Redesigning an antibody Fv against a DUF3012 domain-containing protein

The target is a DUF3012 domain-containing protein from Crocinitomicaceae: MKKVILIAAVSMLALASCKKDYTCECTIDSEVYTYELKDVKKSDAKDACDAVGASWILAGGSCDFN

The starting Fv, numbered sequentially along each chain: VH: EVQLVESGGGLVQPGGSLRLSCEASEITFSDYNLNWVRQAPGKGLEWVSIINVDGLTAYADSVKGRFTISRDNSKNTMYLQMNSLRAEDTAVYYCARSSRRIGLDFWGQGTLVTVSS VL: QSVLTQPPSVSAAPGQKVTISCSGSSSNTDMIFVSWYQQLPGTAPKLLIYDTKPYNSGIPDRFSGSKSGTSATLGITGLQTGDEADYYCGTYDFVNPRTVFGGGTKLTVL

Co-folded model of the target and the binder:
């Protein structure tokens, strides 16, 4: 089962940053779980994926930001 | 037959310190993530801390800064150093291991920590 | 903080079936891997169900699990008086790195 994590929409930053959809694909013991990061800045999406990735690494898994 | 045996529990005053130990038989601890889980009298289970095979750690918010988990693979032993103890830390403390997945597949029988003035 | 909600108690007669629910109470409790633990009176917990199946061949197959979204269920068929225990669900919170347990369910066999 896959969960959509919605990072809260930030006010008008369109000129300073682009918002897009990204994924954070995490794997443990050959199981794959994908976090979908909708309508966010790339830097915020990568920071979120890195944070959740640290949690997955501690448990024995890993995450890839796409 | 795998056994996990905790020790080091006892009665301590608030603000005091204790060091818990967990020793394993029949397995090599270095292959496993190791956990402390506590259970206050008459209450449910509360996870306390993990140390993974690489020595990375995590702690429950209620114990961060006061408790330190460690492992000594040469002695097949895990420790919990508990400082600045509070009445709400009173519980039976269980040692539990996990595989690379996060199920706690073997548990010790626990050691009682009582924090009371 | 993530909290897993279980009914405080359930009961059934010997030979009957019982189910015990486990529900996430926060938006990040996805139960990617759910486990069930049995705690017999006066003993340590033991792993009963890993994900949806008995942990090993020593666990009778009348114990089973299922999960959907933020919910999980423990099923016990052919209930025996020796099944009286507290049952806890548990999962790892991959967003806030920690293991989270349910509050426990006391099973009574009448």
């Amino acid at each position: 089962m896959k969960k959509v994590i919605l990072i809260a929409a930030v006010s008008m930053l369109a000129l300073a940053s682009c918002k897009k959809d990204y994924t954070c694909e995490c794997t443990i013991d050959s199981e794959v779980y994908t976090y979908e990061l909708k309508d966010v800045k790339k830097s915020d999406a990568k920071d979120a994926c890195d944070a959740v990735g640290a949690s997955w690494i501690l448990a024995g898994g890993s995450c890839d930001f796409n | 037959e795998v056994q996990l045996v905790e020790s080091g529990g006892g009665l301590v005053q608030p603000g005091g310190s204790l060091r818990l130990s967990c020793e394993a038989s029949e397995i090599t601890f270095s292959d496993y993530n190791l956990n402390w889980v506590r259970q206050a009298p008459g209450k449910g289970l509360e996870w306390v801390s993990i140390i993974n095979v690489d020595g990375l750690t995590a702690y429950a918010d209620s114990v961060k800064g006061r408790f330190t988990i460690s492992r000594d693979n040469s002695k097949n032993t895990m420790y919990l150093q508990m400082n600045s103890l509070r009445a709400e830390d009173t519980a039976v403390y269980y040692c539990a291991r996990s595989s690379r997945r996060i199920g706690l597949d073997f548990w010790g029988q626990g050691t009682l920590v009582t924090v009371s003035s | 903080q993530s909290v897993l909600t279980q009914p405080p108690s359930v009961s059934a007669a010997p030979g009957q079936k019982v189910t015990i629910s486990c529900s996430g109470s926060s938006s990040n409790t996805d139960m990617i891997f759910v486990s069930w633990y049995q705690q017999l009176p006066g003993t340590a917990p033991k792993l009963l169900i890993y994900d949806t199946k008995p942990y090993n061949s020593g666990i009778p197959d009348r114990f089973s699990g299922s999960k959907s979204g933020t919910s999980a269920t423990l099923g016990i068929t052919g209930l025996q008086t020796g099944d009286e225990a507290d049952y806890y669900c548990g999962t790892y919170d991959f967003v806030n790195p920690r293991t989270v347990f349910g509050g426990g369910t006391k099973l009574t066999v009448l």

All structures and binding outcomes here are predictions, untested by experiment.

With light D30G, Y92R and T99V, predicted association with the target deteriorates. In the starting design, Asp30 in CDR-L1 hydrogen-bonds to target Tyr33, while Tyr92 in CDR-L3 bonds to the backbone of target Ser55 and rests on Ala59. Thr99 makes no lasting contact. Losing those interactions could be costly, but the variant has no reliable pose and no single change can be blamed.

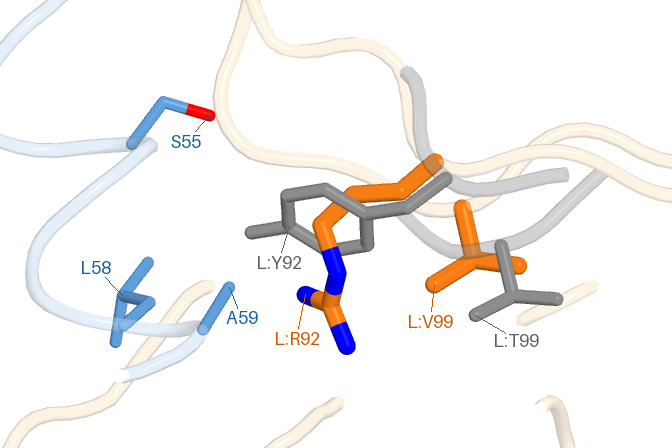
Light Y92R and T99V near target Ser55, Leu58 and Ala59, with old side chains gray, new ones orange and target residues blue. Only one of the repeated predictions is pictured each time, with dashes for its possible hydrogen bonds; the text goes by what most predictions agree on, which may be fewer bonds.

Light P97L, in CDR-L3, is predicted to destabilize the complex. The proline only grazes target Ser55, and the leucine variant cannot be placed with confidence. There may be little room here for a larger side chain.

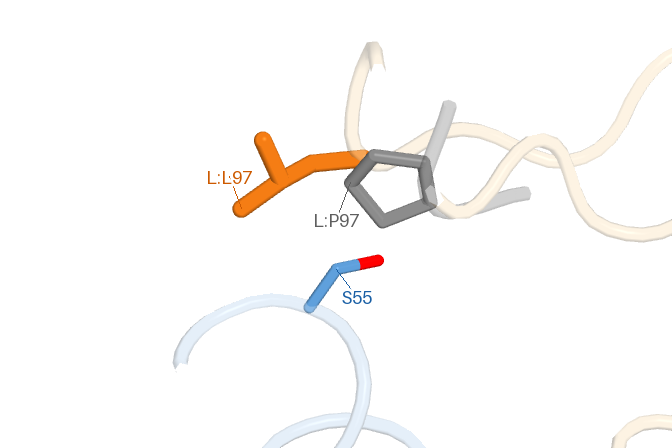
Light P97L beside target Ser55.

With heavy I50A, modelled binding weakens. Ile50 in CDR-H2 lies against target Leu58, and alanine is probably too short to preserve that hydrophobic contact, though no dependable pose emerges to confirm it.

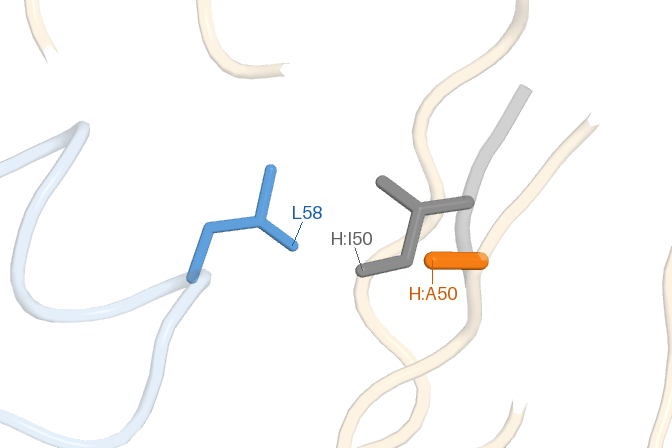
Heavy I50A beside target Leu58.

Light S27W and V95M together appear to leave predicted binding about the same. Position 27 in CDR-L1 stays clear of the target with either side chain. In CDR-L3, Val95 brushes target Ser55, whereas methionine reaches Val52. That new contact brings no evident net gain, and the starting design remains the current lead.

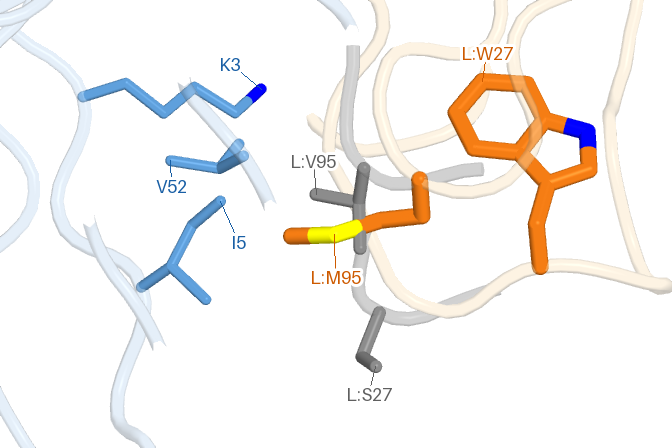
Light V95M and S27W, shown with target Lys3, Ile5 and Val52.

For heavy R101K, computed binding is essentially flat. Arg101 in CDR-H3 lies against target Asp29 and forms a salt bridge with it. Lysine keeps the packing without the bridge, suggesting that this ion pair contributes little here. Arginine stays.

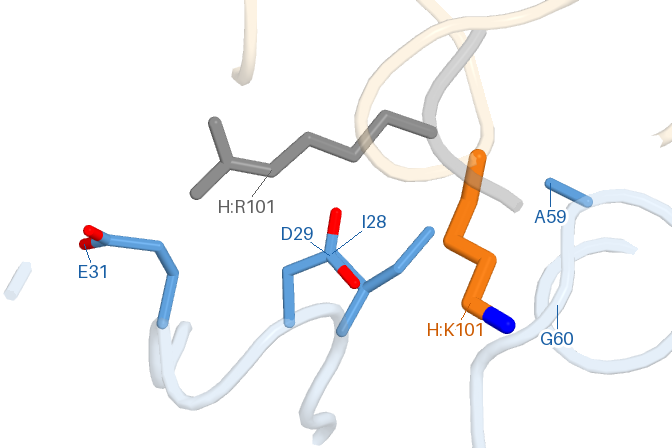
Heavy R101K among target Ile28, Asp29 and Glu31.

Under light N28Q, F94Q and P97S, predicted binding is worse, with no trustworthy pose. Asn28 in CDR-L1 has no steady contact and Pro97 only a marginal one, but Phe94 in CDR-L3 leans on target Trp56 and bonds through its backbone to Ser55. Replacing that ring with a polar amide is a plausible cause, although it is not tested alone.

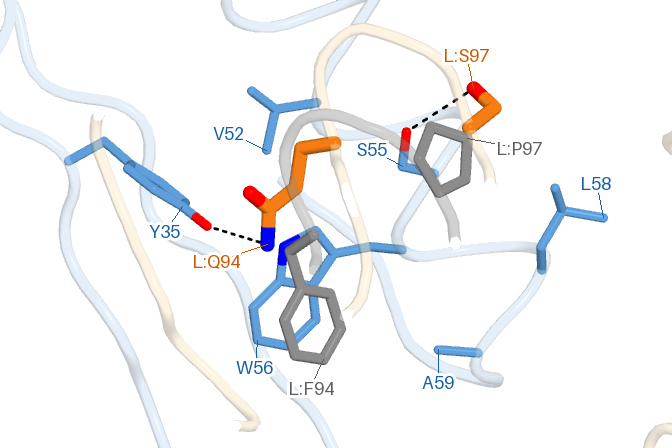
Light F94Q and P97S near target Ser55, Trp56 and Leu58.

With heavy R100G, association seems to improve in the model, and this variant becomes the current lead. Arg100 in CDR-H3 only skims target Ile28, while glycine lightly touches Ile28, Asp29 and Ala59. Such faint contacts explain little. Shedding a bulky side chain and freeing the backbone may let the loop settle closer.

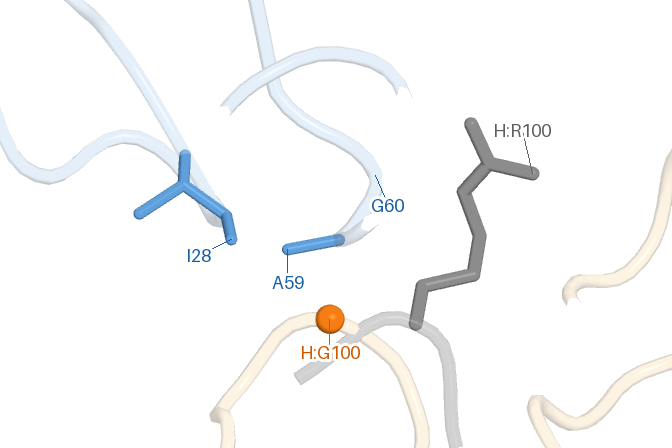
Heavy R100G near target Ile28, Ala59 and Gly60.

Heavy N33I with light F33L is predicted to stabilize the complex, and both are carried forward. In CDR-H1, a hydrogen bond to the backbone of target Ala59 gives way to isoleucine packing, which suits alanine's methyl group. In CDR-L1, leucine gives up the phenylalanine's contacts with target Ile28 and Glu31 and just reaches Tyr33. Meanwhile heavy Asn52 shifts its hydrogen bond from the backbone of target Leu58 to that of Ile57, and heavy Arg101 gains contact with target Ile28 and a bond to Tyr33. The two changes' contributions cannot be separated.

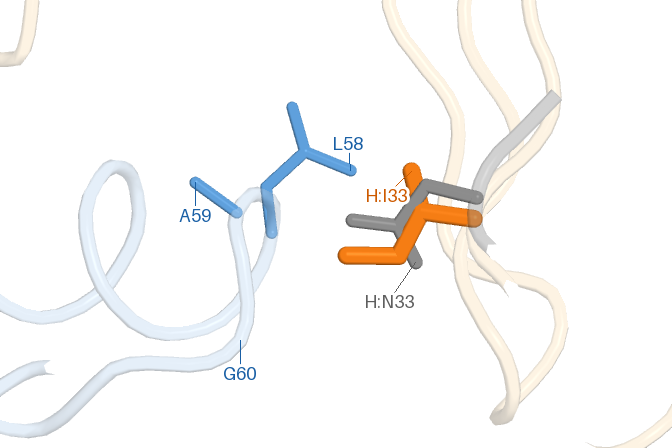
Heavy N33I beside target Leu58, Ala59 and Gly60.

With light P97N, computed binding weakens. In the current lead, Pro97 sits against target Ser55 and Leu58. Asparagine keeps both contacts and adds a hydrogen bond to Ser55, so the local contacts do not explain the decline. Elsewhere, light Phe94 moves off target Ile28 and onto Ser55, and heavy Arg101 loses its bond to target Tyr33. The amide may nudge the interface out of place.

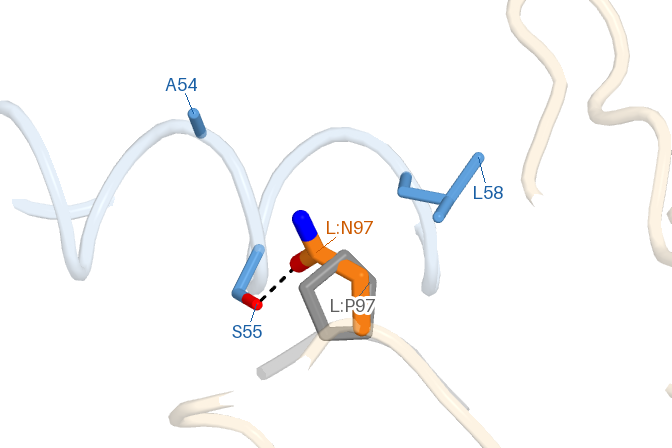
Light P97N near target Ala54, Ser55 and Leu58, with the old binder overlaid on the new pose.

Light P97A appears to enhance modelled binding, giving a new current lead. Alanine lets go of target Leu58 but stays against Ser55 and bonds to it through the backbone, where it has an NH that proline lacks. Heavy Arg101 again loses its bond to target Tyr33, so that loss alone is unlikely to explain the asparagine result. Leucine and asparagine also have a backbone NH, which suggests that a small side chain matters too.

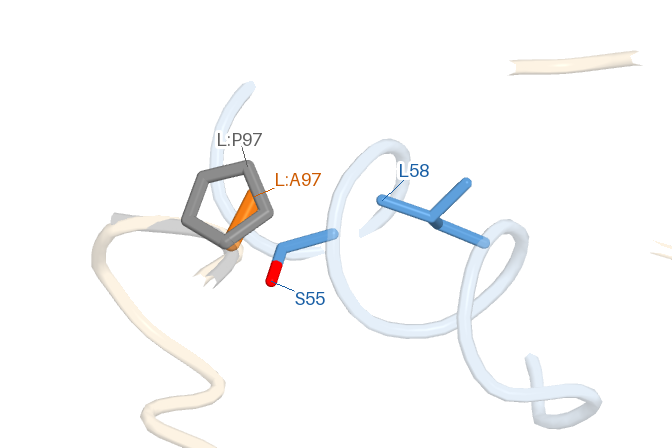
Light P97A beside target Ser55 and Leu58.

For light D93P, predicted binding is sharply down. Asp93 in CDR-L3 scarcely meets target Ser55, while proline presses on Trp56 and Ala59, and other light-chain residues gain contacts with target Tyr33 and Tyr35. However, light Tyr92 loses its hydrogen bonds to target Ser55, and heavy Asn52 its bond to Ile57. Proline's constrained backbone probably reshapes the loop and shifts how the Fv sits.

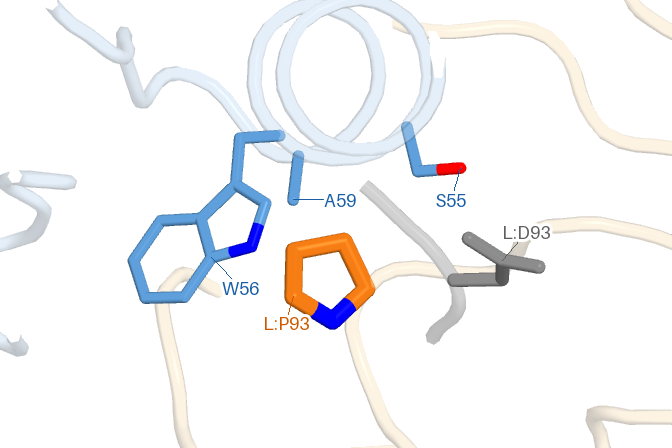
Light D93P near target Ser55, Trp56 and Ala59, with the old binder overlaid on the new pose.

Under heavy R101K, now made in the current lead, predicted binding is worse. Arg101 here spans target Ile28, Asp29 and Glu31, with a backbone hydrogen bond to Asp29. Lysine retains only the packing on Asp29, and light Ala97 loses its bond to target Ser55, despite new CDR-L1 contacts nearby. A change that was neutral earlier seems costly once arginine has a broader role.

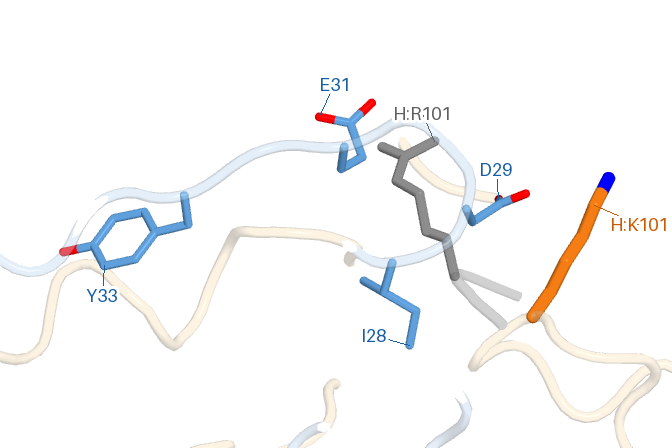
Heavy R101K among target Ile28, Asp29, Glu31 and Tyr33.

With light Y92D, modelled association deteriorates severely. Tyr92 hydrogen-bonds to target Ser55 and covers Ala59, whereas aspartate hardly reaches Ala59 and makes no such bonds. Light Ala97 also comes away from target Ser55. A short, charged side chain is probably a poor substitute for a ring on this largely nonpolar patch of helix.

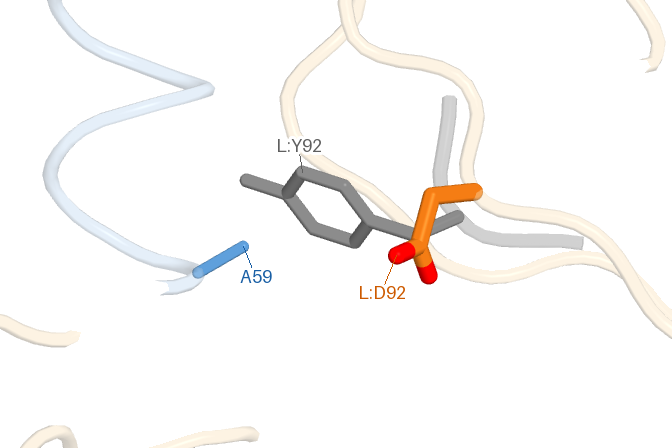
Light Y92D beside target Ala59, with the old binder overlaid on the new pose.

Heavy R101K with light D30G and Y92F is predicted to destabilize the complex. Lysine again touches only target Asp29, and glycine gives up Asp30's slight contact with target Tyr35. Phe92 stays on target Ala59 but lacks the hydroxyl for bonding to Ser55, from which light Ala97 also withdraws. R101K alone is unfavorable in this lead, so the result says little about the other two changes.

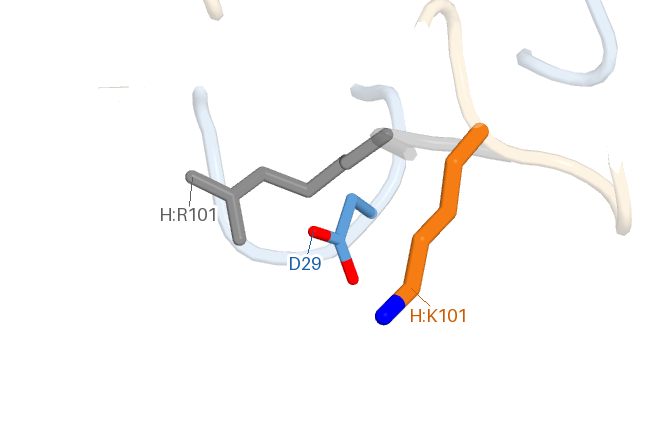
Heavy R101K beside target Asp29, with the old binder overlaid on the new pose.

With heavy S98F and light L33F and Y92F, predicted binding improves, and all three are kept. Ser98 in CDR-H3 has no steady contact, but phenylalanine there reaches target Ala59. Restored light Phe33 lies against target Ile28, Glu31 and Trp56, where leucine only grazed Tyr33. Light Phe92 holds target Ala59, and light Phe94 joins it. Added aromatic packing seems to outweigh the lost bonds from light 92 and 97 to target Ser55 and some lost contact with Ile28, though no one change can take the credit.

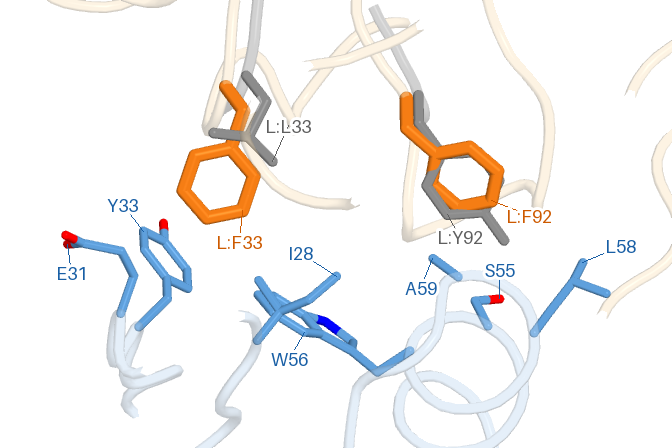
Light Y92F and L33F near target Ile28, Glu31, Ser55, Trp56 and Ala59.

That variant is the best overall, carrying heavy N33I, S98F and R100G and light Y92F and P97A. It is predicted to bind far better than the start, with moderate confidence in the modelled interface.

The final sequence: VH: EVQLVESGGGLVQPGGSLRLSCEASEITFSDYILNWVRQAPGKGLEWVSIINVDGLTAYADSVKGRFTISRDNSKNTMYLQMNSLRAEDTAVYYCARFSGRIGLDFWGQGTLVTVSS VL: QSVLTQPPSVSAAPGQKVTISCSGSSSNTDMIFVSWYQQLPGTAPKLLIYDTKPYNSGIPDRFSGSKSGTSATLGITGLQTGDEADYYCGTFDFVNARTVFGGGTKLTVL

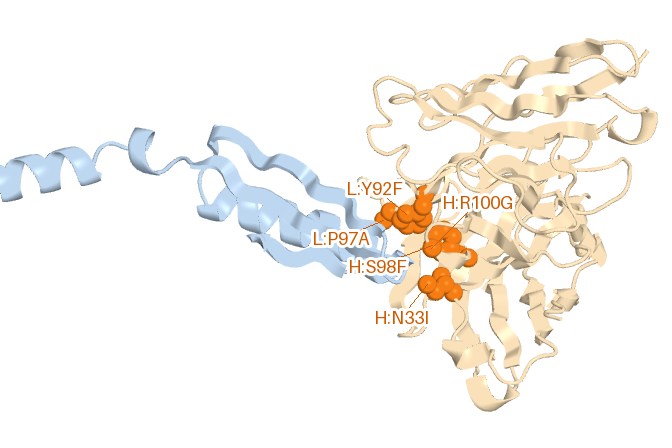
The final complex, with the target pale blue, the binder pale orange and side chains that differ from the start as orange spheres.

The predictions favor a hydrophobic, largely aromatic cradle for the target helix from Ser55 to Ala59. Heavy Ile33 and Phe98 and light Phe92 and Phe94 surround target Ala59, light Ile32, Phe33 and Phe94 meet Trp56, and heavy Ile50 covers Leu58. Hydrogen bonds run from heavy Asn52 to the backbone of target Ile57 and from the light Phe94 backbone to Ser55. Around target Ile28 to Glu31, the preferred partners are light Phe33 and heavy Arg101, with glycine at heavy 100.

Light 92 appears to need its ring more than its hydroxyl, and light 97 does best as alanine. The predictions disfavor a charge at light 92, proline at light 93, leucine or asparagine at light 97, alanine at heavy 50 and, in the improved interface, lysine at heavy 101. A polar residue at light 94 is also suspect, though it is only tested alongside other changes.